# Reading an antibody interface with CheW

The target is the CheW protein from Spirochaetales.

Target sequence: MAEQYLTFDIQNERYGILVSQVEVVLEMLPITRVPNSAPSILGVINHRGSVVPVLDLRPIFGITVQDTIMGTSIIIAEMKYANEEVPLGILADQVYEVISIPDEDIEAQPSIGKTIKESFISGIAKVQDQFVILFSLERILNVILKDQLILK

Starting antibody Fv, with heavy (HC) and light (LC) chains each numbered sequentially: VH: QVQLVQSGAEVRKPGASVTVSCKTSGYNILKYLMVWVRQAPGQGLEWMGVIIPKFGFEYFAQKFKGRVTLTRDTSTSTVFMELSSLRSDDTAIYYCARDYLGDDGSSSEQGMDFWGQGTLVTVSS VL: DIVMTQSPLSLPVTPGEAASISCRSSQSVLDDYGYNYLDWYLQKPGQSPQLLIYLASNRFTGVPHRFSGSGSGTEFTLKISRVEAEDVGVYYCMQREGTPTFGQGTKVEIK

The two are predicted to dock like this:
Amino acid sequence: MAEQYLTFDIQNERYGILVSQVEVVLEMLPITRVPNSAPSILGVINHRGSVVPVLDLRPIFGITVQDTIMGTSIIIAEMKYANEEVPLGILADQVYEVISIPDEDIEAQPSIGKTIKESFISGIAKVQDQFVILFSLERILNVILKDQLILK
Amino acid sequence: QVQLVQSGAEVRKPGASVTVSCKTSGYNILKYLMVWVRQAPGQGLEWMGVIIPKFGFEYFAQKFKGRVTLTRDTSTSTVFMELSSLRSDDTAIYYCARDYLGDDGSSSEQGMDFWGQGTLVTVSS
Amino acid sequence: DIVMTQSPLSLPVTPGEAASISCRSSQSVLDDYGYNYLDWYLQKPGQSPQLLIYLASNRFTGVPHRFSGSGSGTEFTLKISRVEAEDVGVYYCMQREGTPTFGQGTKVEIK
């Protein structure tokens, strides 16, 4: 069995999410900031007439916001959370082509990790001599946004 | 013909709570944010917080966390601001304001484009 | 919180005269992507505030071209090329890079 992943960089690390969850990749645009939210919640944008939260995952992954210019793209994903479809934007430095990763090439990660970062990782794969860190949007929502997300 | 019509003036004693309503018409509240701003007599503007009506998420300036609750009723297109544990320095005009996020593909977000008429809340002993 | 400091706080003007209002932030409101999260509002006497300029330099729809905004980072300016009687009121800058905060206001009035 193989799943298809959209891969992207954050601060020279390669990540992947299931392409079935990706709606579109947008070029960077102004974000309406929201104050005093969880560290990874940057703000909101309008996408197709809908209000979409935008995440900056660098704090979750232990990446210090640096002097590099980054965030050329916003990945718009949709996932199910508490039986609702939740649209979400993810900042990325660069987005790559969709790739197919066989399940046997993925080292699975437990949902309960020892660090916050490990809790979000669903697996790690080696693709063309590069490690790709696969994460779960649902785990991110469950840990980071549960107090900020009103699910009704 | 976007309109934001707020509830009428209120008088309260210290320690009480107050709720100000902001009824919208001429647009879909699920597609925008609603900001609350206040202005004490003879003073400048003070940003209080914002609700995202689509999700019901609330975000506040640190000064107001724990005392302000923002809610909405999507069936009546109305947003509510409740301020609790009132003090005399909470006497102010309270405004609701729509935050325009722009249109996808053609315009950028632009800030608070429509404002309610303001609601005077007076806190006196 | 980011502190916004306006100058002058009071600006008497003669109609037809140019006016300039300065706004300084205690830290940069320029993000990593080149956007300056700084808006300008006008509150006319007895009215609710109205948006004039967003993201430092963009005029909101219907705002006369005599209004222009400029600046970046920590220093911003609103200019009115020829003040008209209807321009009287209090002008506020506001940043929204962090928790939104307003400047103290600049009262513009006809002398």
């Amino acid at each position: 069995m193989a799943e298809q992943y959209l891969t992207f960089d954050i601060q020279n690390e390669r990540y992947g999410i299931l392409v079935s969850q990706v709606e579109v990749v947008l070029e960077m645009l102004p974000i309406t900031r929201v104050p005093n939210s969880a560290p990874s919640i940057l703000g909101v944008i309008n996408h197709r007439g809908s209000v979409v939260p935008v995440l900056d995952l660098r704090p979750i992954f232990g990446i210090t916001v640096q002097d590099t210019i980054m965030g050329t793209s916003i990945i718009i994903a949709e996932m199910k959370y508490a039986n609702e479809e939740v649209p979400l934007g993810i900042l990325a430095d660069q987005v790559y082509e969709v790739i197919s990763i066989p399940d046997e090439d993925i080292e699975a990660q437990p949902s309960i990790g020892k660090t916050i970062k490990e809790s979000f990782i669903s697996g790690i794969a080696k693709v063309q001599d590069q490690f790709v860190i696969l994460f779960s949007l649902e785990r991110i929502l469950n840990v980071i946004l549960k107090d900020q997300l009103i699910l009704k | 013909q976007v309109q934001l019509v707020q509830s009428g003036a209120e008088v309260r004693k210290p320690g009480a709570s107050v709720t100000v309503s902001c009824k919208t018409s001429g647009y879909n509240i699920l597609k925008y944010l609603m900001v609350w701003v206040r202005q004490a007599p003879g003073q400048g503007l003070e940003w209080m917080g914002v609700i995202i009506p689509k999700f019901g998420f609330e975000y506040f300036a640190q000064k107001f966390k724990g005392r302000v609750t923002l809610t909405r009723d999507t069936s009546t297109s109305t947003v509510f601001m409740e301020l609790s544990s009132l003090r005399s320095d909470d006497t102010a005009i309270y405004y609701c304001a729509r935050d325009y996020l722009g249109d996808d593909g053609s315009s950028s977000e632009q800030g608070m484009d429509f404002w309610g008429q303001g609601t005077l809340v007076t806190v006196s002993s | 919180d980011i502190v916004m400091t306006q100058s002058p706080l009071s600006l008497p003007v003669t109609p037809g005269e140019a006016a300039s209002i300065s706004c300084r932030s205690s830290q940069s409101v320029l993000d990593d992507y080149g956007y300056n999260y700084l808006d300008w509002y006008l509150q006319k006497p007895g009215q609710s505030p109205q948006l004039l300029i967003y993201l430092a330099s963009n005029r909101f729809t219907g705002v006369p071209h005599r209004f222009s905004g400029s600046g970046s980072g920590t220093e911003f300016t609103l200019k009115i090329s020829r003040v008209e009687a209807e321009d009287v009121g209090v002008y506020y800058c506001m940043q929204r890079e962090g928790t939104p905060t307003f400047g103290q206001g600049t009262k513009v009035e006809i002398k």

All structures and binding effects here come from computation, and none has been measured.

## CDR-L1 and the tip of CDR-H3

Step 1. Which direction does predicted binding move with LC Y37I?

Result: Sharply downward. The incumbent, meaning the best design so far, remains the starting antibody.

LC Y37, in CDR-L1, hydrogen-bonds to the backbone of target I31 and rests against target R33. Isoleucine has neither the hydroxyl for that bond nor a flat ring to lay against an arginine. The variant cannot be placed reliably on CheW, which suggests that one or both features help anchor the antibody.

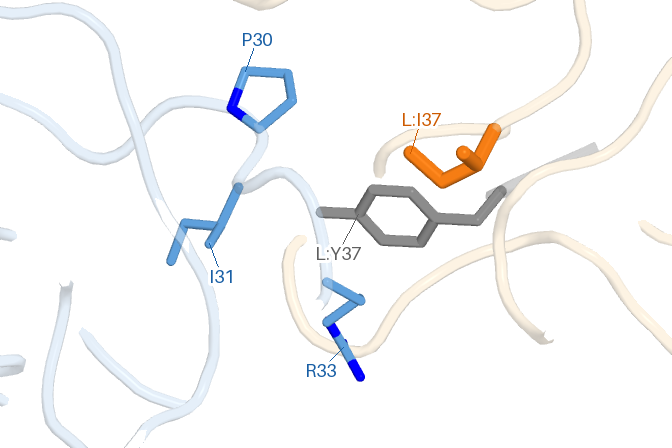
LC Y37I beside target P30, I31 and R33, with the old side chain in gray, the new one in orange and target residues in blue. Here and below, any dashes link polar atoms that lie close in one sampled model; the discussion ignores those that don't recur across predictions.

Step 2. How would HC G102H/LC Y35L change the interaction with the target?

Result: It is predicted to weaken it greatly, so the incumbent stays.

HC G102, in CDR-H3, makes a backbone hydrogen bond to target N46, while LC Y35 in CDR-L1 lies against target L29 and P30. Histidine may crowd a close backbone approach, and leucine gives up an aromatic face. No dependable complex emerges, and either mutation could be responsible.

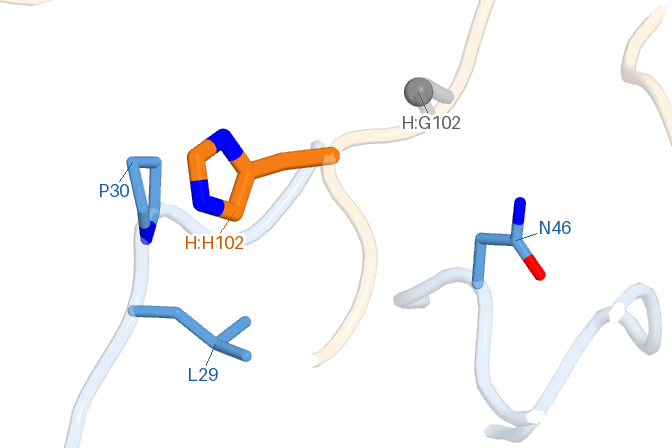
HC G102H, with the variant laid onto the earlier design's pose, near target L29, P30 and N46.

Step 3. Is LC Y35K predicted to be affinity-enhancing, affinity-reducing or affinity-neutral?

Result: Strongly affinity-reducing, and the mutation is dropped.

Here LC position 35 changes alone, and the binding geometry again becomes uncertain. Target L29 and P30 offer a nonpolar surface, and proline stacks well against aromatic rings. A flexible, charged lysine is probably a poor substitute for the tyrosine that covers them.

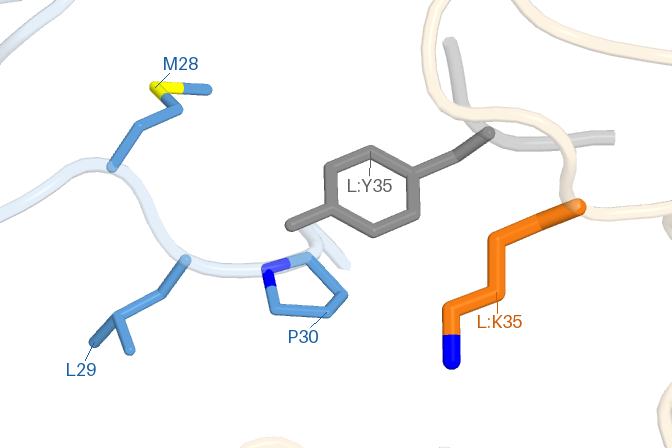
LC Y35K near target M28, L29 and P30.

## CDR-H2, CDR-H3 and their neighbours

Step 4. Should we expect HC G56D to boost binding?

Result: Yes, a boost is predicted, and this variant becomes the incumbent.

HC G56, in CDR-H2, has no persistent contact with CheW, and the aspartate only grazes target K152. Around it, HC F57 moves from target Q148 to V34, HC Y59 trades target V34 for packing and a hydrogen bond with N36, and HC W47 leaves target P35. A negative charge near the lysine may help, as may a less flexible loop, but the contacts do not establish the cause.

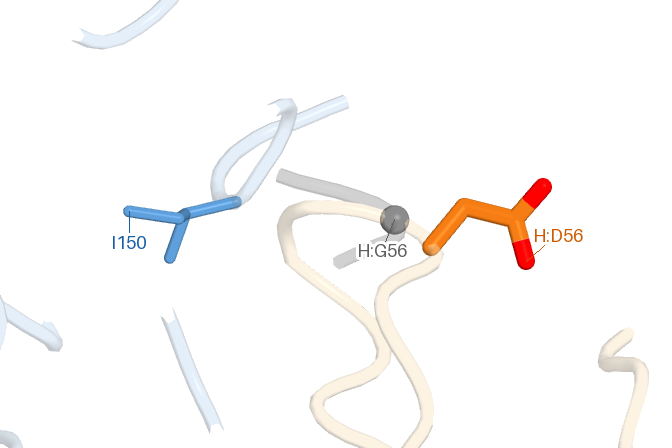
HC G56D near target I150.

Step 5. Which way does HC D103N move modelled binding?

Result: It stays essentially flat, and the incumbent is retained.

HC D103, in CDR-H3, only brushes target N46. Asparagine keeps the shape without the charge and makes faint contact with target L29, P30, N46 and H47. HC L33 picks up target V51 and HC L101 picks up target I45, to no net benefit. The charge here seems to matter little.

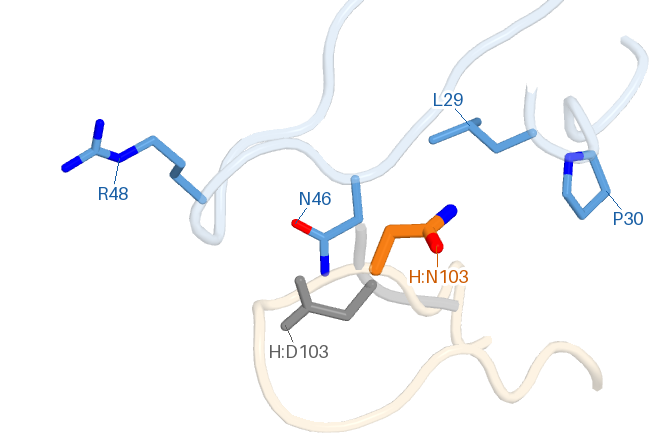
HC D103N near target L29, P30, N46 and R48.

Step 6. What would HC F55W/F57N/G102D with LC Y33N do to the interaction?

Result: It would weaken it severely, according to the prediction, and the set is discarded.

In CDR-H2, HC F55 covers target V51 and P53, and HC F57 touches target V34. LC Y33, in CDR-L1, sits against target M28, T72 and L91. The mutations enlarge the HC F55 ring, replace the other rings with small amides, and put a charge where HC G102 bonds to target N46. Lost nonpolar packing and crowding are both plausible, but without a trustworthy pose they cannot be separated.

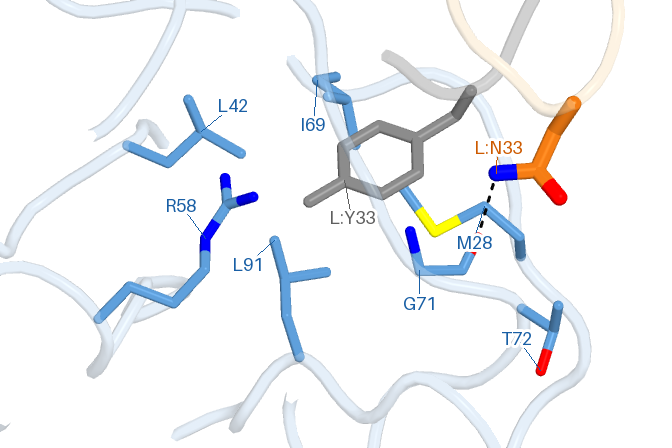
LC Y33N among target M28, L42, R58, I69, G71, T72 and L91.

Step 7. How would you categorise the predicted effect of HC E58Y on affinity?

Result: Affinity-reducing, so the incumbent keeps its glutamate.

HC E58, in CDR-H2, makes no lasting contact, and tyrosine merely skims target K152. HC I52 gains packing against target V34, while HC Y59 loses its hydrogen bond to target N36. Together with step 4, this hints that negative charge suits the loop near the target's terminal lysine, although no salt bridge confirms it.

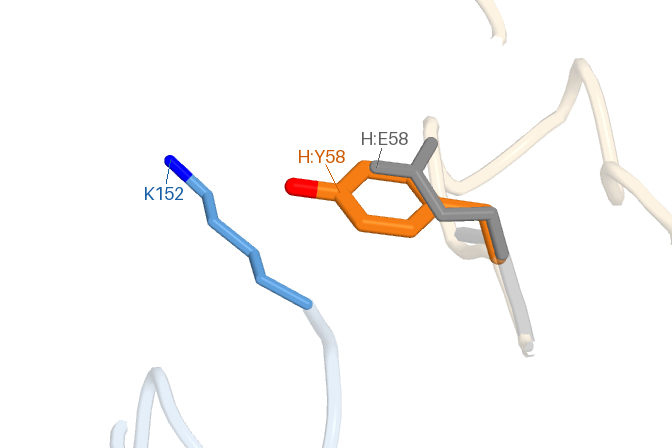
HC E58Y near target K152.

## The target's nonpolar patches and R58

Step 8. Should we expect HC L33F/D103N with LC Y33F/L55I to improve binding?

Result: No, a steep decline is predicted. The incumbent stands.

HC L33, in CDR-H1, meets target V44, and LC L55, in CDR-L2, meets target P30. Phenylalanine adds bulk at the former, and isoleucine shifts the branch point at the latter. LC Y33F keeps the ring that faces target M28, T72 and L91 but removes its hydroxyl. The variant finds no convincing placement. HC D103N is neutral alone, so suspicion falls on the others, conservative as they look.

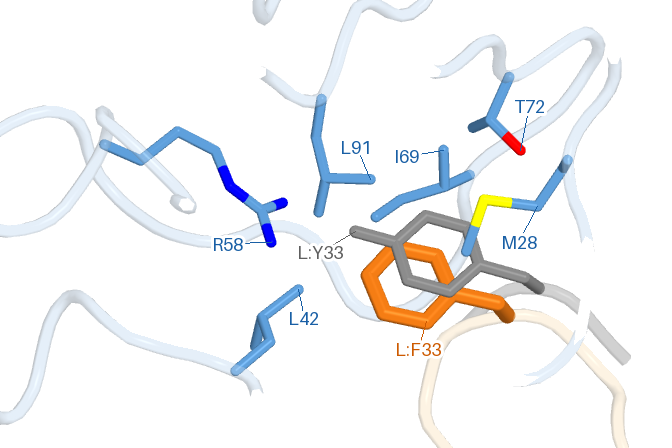
LC Y33F among target M28, L42, R58, I69, T72 and L91.

Step 9. Where does predicted binding go with HC I52L/LC D32N?

Result: Far downward, and neither mutation is kept.

HC I52, in CDR-H2, lightly contacts target V34, V44 and V51, while LC D32, in CDR-L1, forms a salt bridge with target R58. Asparagine cannot supply that charge, and leucine may fit differently within the heavy-chain loop. The modelled complex is too uncertain to show which matters.

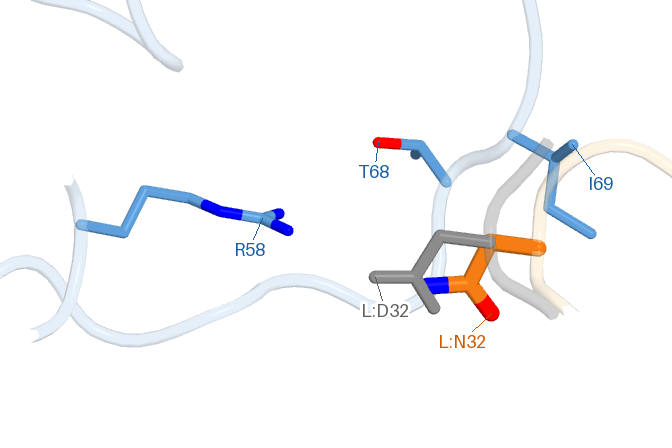
LC D32N near target R58, T68 and I69.

## The target's tail and the N46 region

Step 10. How would HC F57K/G102A alter the interaction with CheW?

Result: It is predicted to strengthen it, and both mutations enter the incumbent.

HC F57 lies against target V34, whereas the lysine reaches the target's tail, packing along Q148 and hydrogen-bonding to the backbone of D147. HC A102 preserves the backbone bond to target N46 and adds contact with P30. A methyl group may fill space that is ill suited to histidine or aspartate. HC W47 regains target P35, and HC Y59 exchanges target N36 for V34 and S37. The credit belongs to the pair.

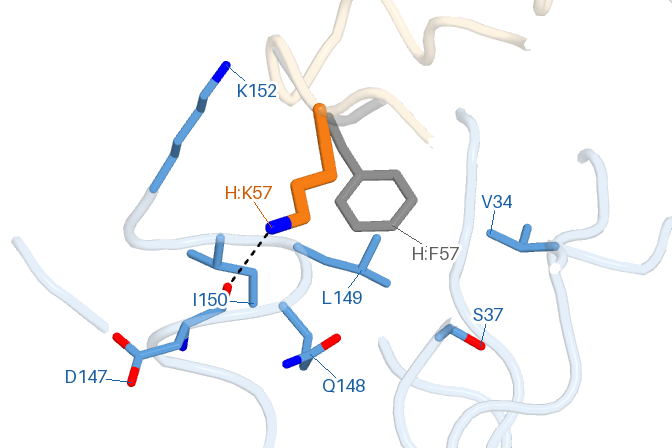
HC F57K near target V34, S37, D147, Q148, L149, I150 and K152.

Step 11. Does HC D104P/Q110G model as affinity-enhancing, affinity-reducing or affinity-neutral?

Result: Affinity-reducing, leaving the incumbent in place.

Both positions are in CDR-H3. HC D104 packs against target L26 and H47, hydrogen-bonds to H47 and pairs its backbone with N46. Proline, which lacks both a polar side chain and a backbone NH, touches target L26 and L29 but loses those bonds. Glycine gives up the contact of HC Q110 with target P30. New hydrogen bonds from HC K57 to the target Q148 backbone and from LC Y33 to target D56 apparently do not compensate.

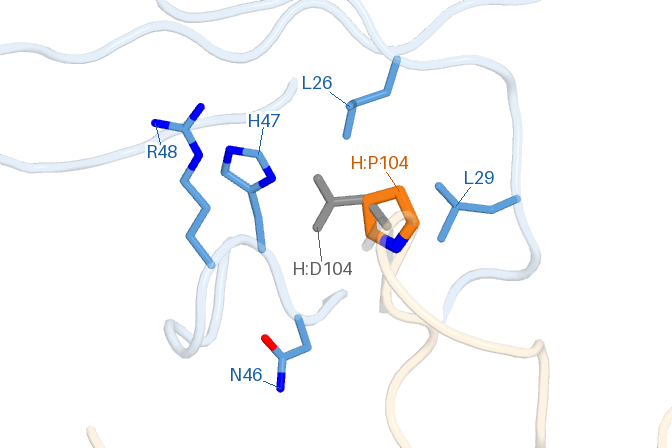
HC D104P near target L26, L29, N46, H47 and R48.

Step 12. Is a boost in binding likely from HC K57F/A102G with LC D32Y/T99V?

Result: No, expect a decline in predicted binding. The incumbent carries on.

The heavy-chain mutations undo step 10, exchanging the bond to target D147 for packing on V34 and L149, and removing the methyl against target P30. LC Y32 trades the salt bridge with target R58 for packing on V65 and Q66 and a backbone bond with I69. LC V99, in CDR-L3, touches target P35 just as threonine does. The reversal could explain the decline, so the light-chain mutations are hard to judge.

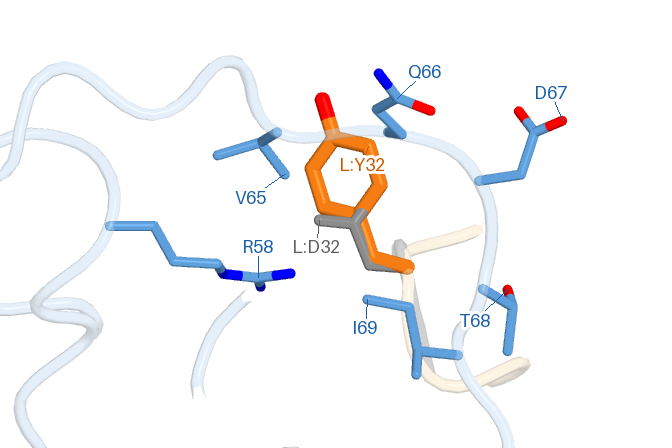
LC D32Y near target R58, V65, Q66, D67, T68 and I69.

## CDR-H1 and the light-chain loops

Step 13. In which direction does HC K31S/K54A with LC Y35F/E97L shift predicted binding?

Result: Upward. The whole set is carried into the incumbent.

In CDR-H1, HC K31 simply leans on target G49. The shorter serine hydrogen-bonds to that residue's backbone, and its own backbone bonds to target N46. LC F35 loses the tyrosine's bond to the target M28 backbone but packs across M28, L29 and P30, suggesting that the ring is what counts.

HC A54, in CDR-H2, surrenders hydrogen bonds to target S50 and V51. LC L97, in CDR-L3, gives up a salt bridge with target R33 and scarcely reaches it. Even the bridge from LC D32 to target R58 disappears. Such exposed polar contacts can be worth little because water competes for them, though no single mutation can claim the gain.

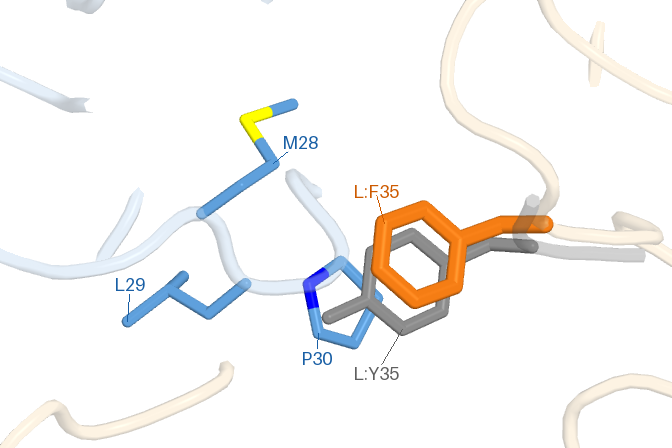
LC Y35F beside target M28, L29 and P30.

Step 14. How would HC K57F with LC D32S/F35T/L97Q affect the interaction?

Result: It is expected to weaken it greatly, and the incumbent is unchanged.

HC F57 again settles on target V34 and L149, abandoning the lysine's backbone bond, now to Q148. LC T35 only grazes target P30, where phenylalanine spans M28 to P30. LC position 32 remains loosely engaged near target Q66 to I69, as does LC position 97 near target R33. HC F60 also loses its bond to target N36, and HC A102 leaves target P30. Losing the LC F35 ring fits steps 2 and 3, but is not isolated here.

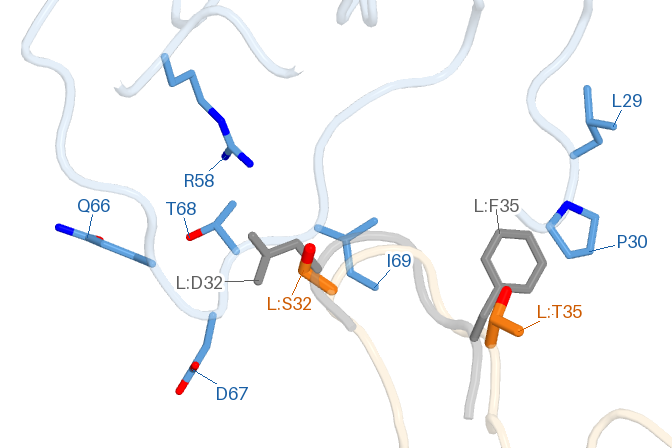
LC D32S and F35T near target L29, P30, R58, Q66, D67, T68 and I69.

Step 15. Which category fits the predicted effect of HC L30G/Y100T?

Result: Affinity-neutral, and the incumbent is kept.

HC position 30, in CDR-H1, makes only glancing contact with target V51 before and after. The same holds for HC position 100, in CDR-H3, and target T32. LC Y37 gains contact with target P30. Shrinking both side chains costs little, probably because neither carries much of the interface.

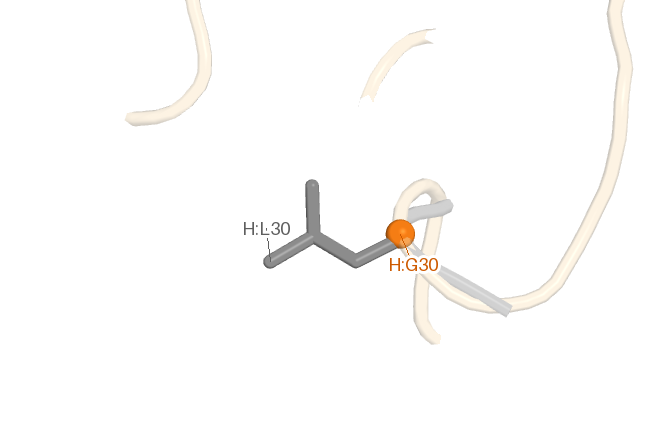
HC L30G, with no target residue close enough to be drawn.

## What CheW asks of a binder

The best design is the incumbent from step 13, carrying HC K31S/K54A/G56D/F57K/G102A and LC Y35F/E97L. It is predicted to bind far better than the start, with a confidently modelled interface.

Final sequence: VH: QVQLVQSGAEVRKPGASVTVSCKTSGYNILSYLMVWVRQAPGQGLEWMGVIIPAFDKEYFAQKFKGRVTLTRDTSTSTVFMELSSLRSDDTAIYYCARDYLADDGSSSEQGMDFWGQGTLVTVSS VL: DIVMTQSPLSLPVTPGEAASISCRSSQSVLDDYGFNYLDWYLQKPGQSPQLLIYLASNRFTGVPHRFSGSGSGTEFTLKISRVEAEDVGVYYCMQRLGTPTFGQGTKVEIK

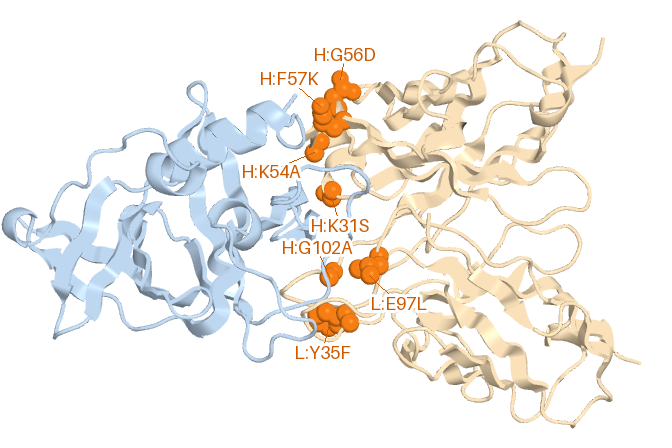
The whole final complex, with the target in pale blue, the binder in pale orange and side chains that differ from the start as orange spheres.

The predictions favor aromatic cover for the target's M28 to R33 loop: a ring at LC 35, where phenylalanine serves, and tyrosine at LC 37. LC D31 keeps a salt bridge with target R33, and LC L55 adds packing on P30. LC Y33 combines nonpolar contact around target M28 and L91 with hydrogen bonds to D56 and R58.

Around target V44 to P53, the favored design uses hydrophobic HC L33, F55 and L101, with small residues at HC 31 and 102 bonding to N46 and HC D104 bonding to H47. HC W47 and Y59 cover target P35. Toward the target's tail, the predictions favor acidic residues at HC 56 and 58, with HC K57 reaching the backbone.

They argue most directly against LC Y37I, LC Y35K and HC E58Y. Bulk at HC 102, proline at HC 104 and changes to LC Y33 also look risky, though they appear only in combinations. HC positions 30, 100 and 103 tolerate the substitutions tried, and the salt bridges from LC positions 32 and 97 are not required in the best predicted complex.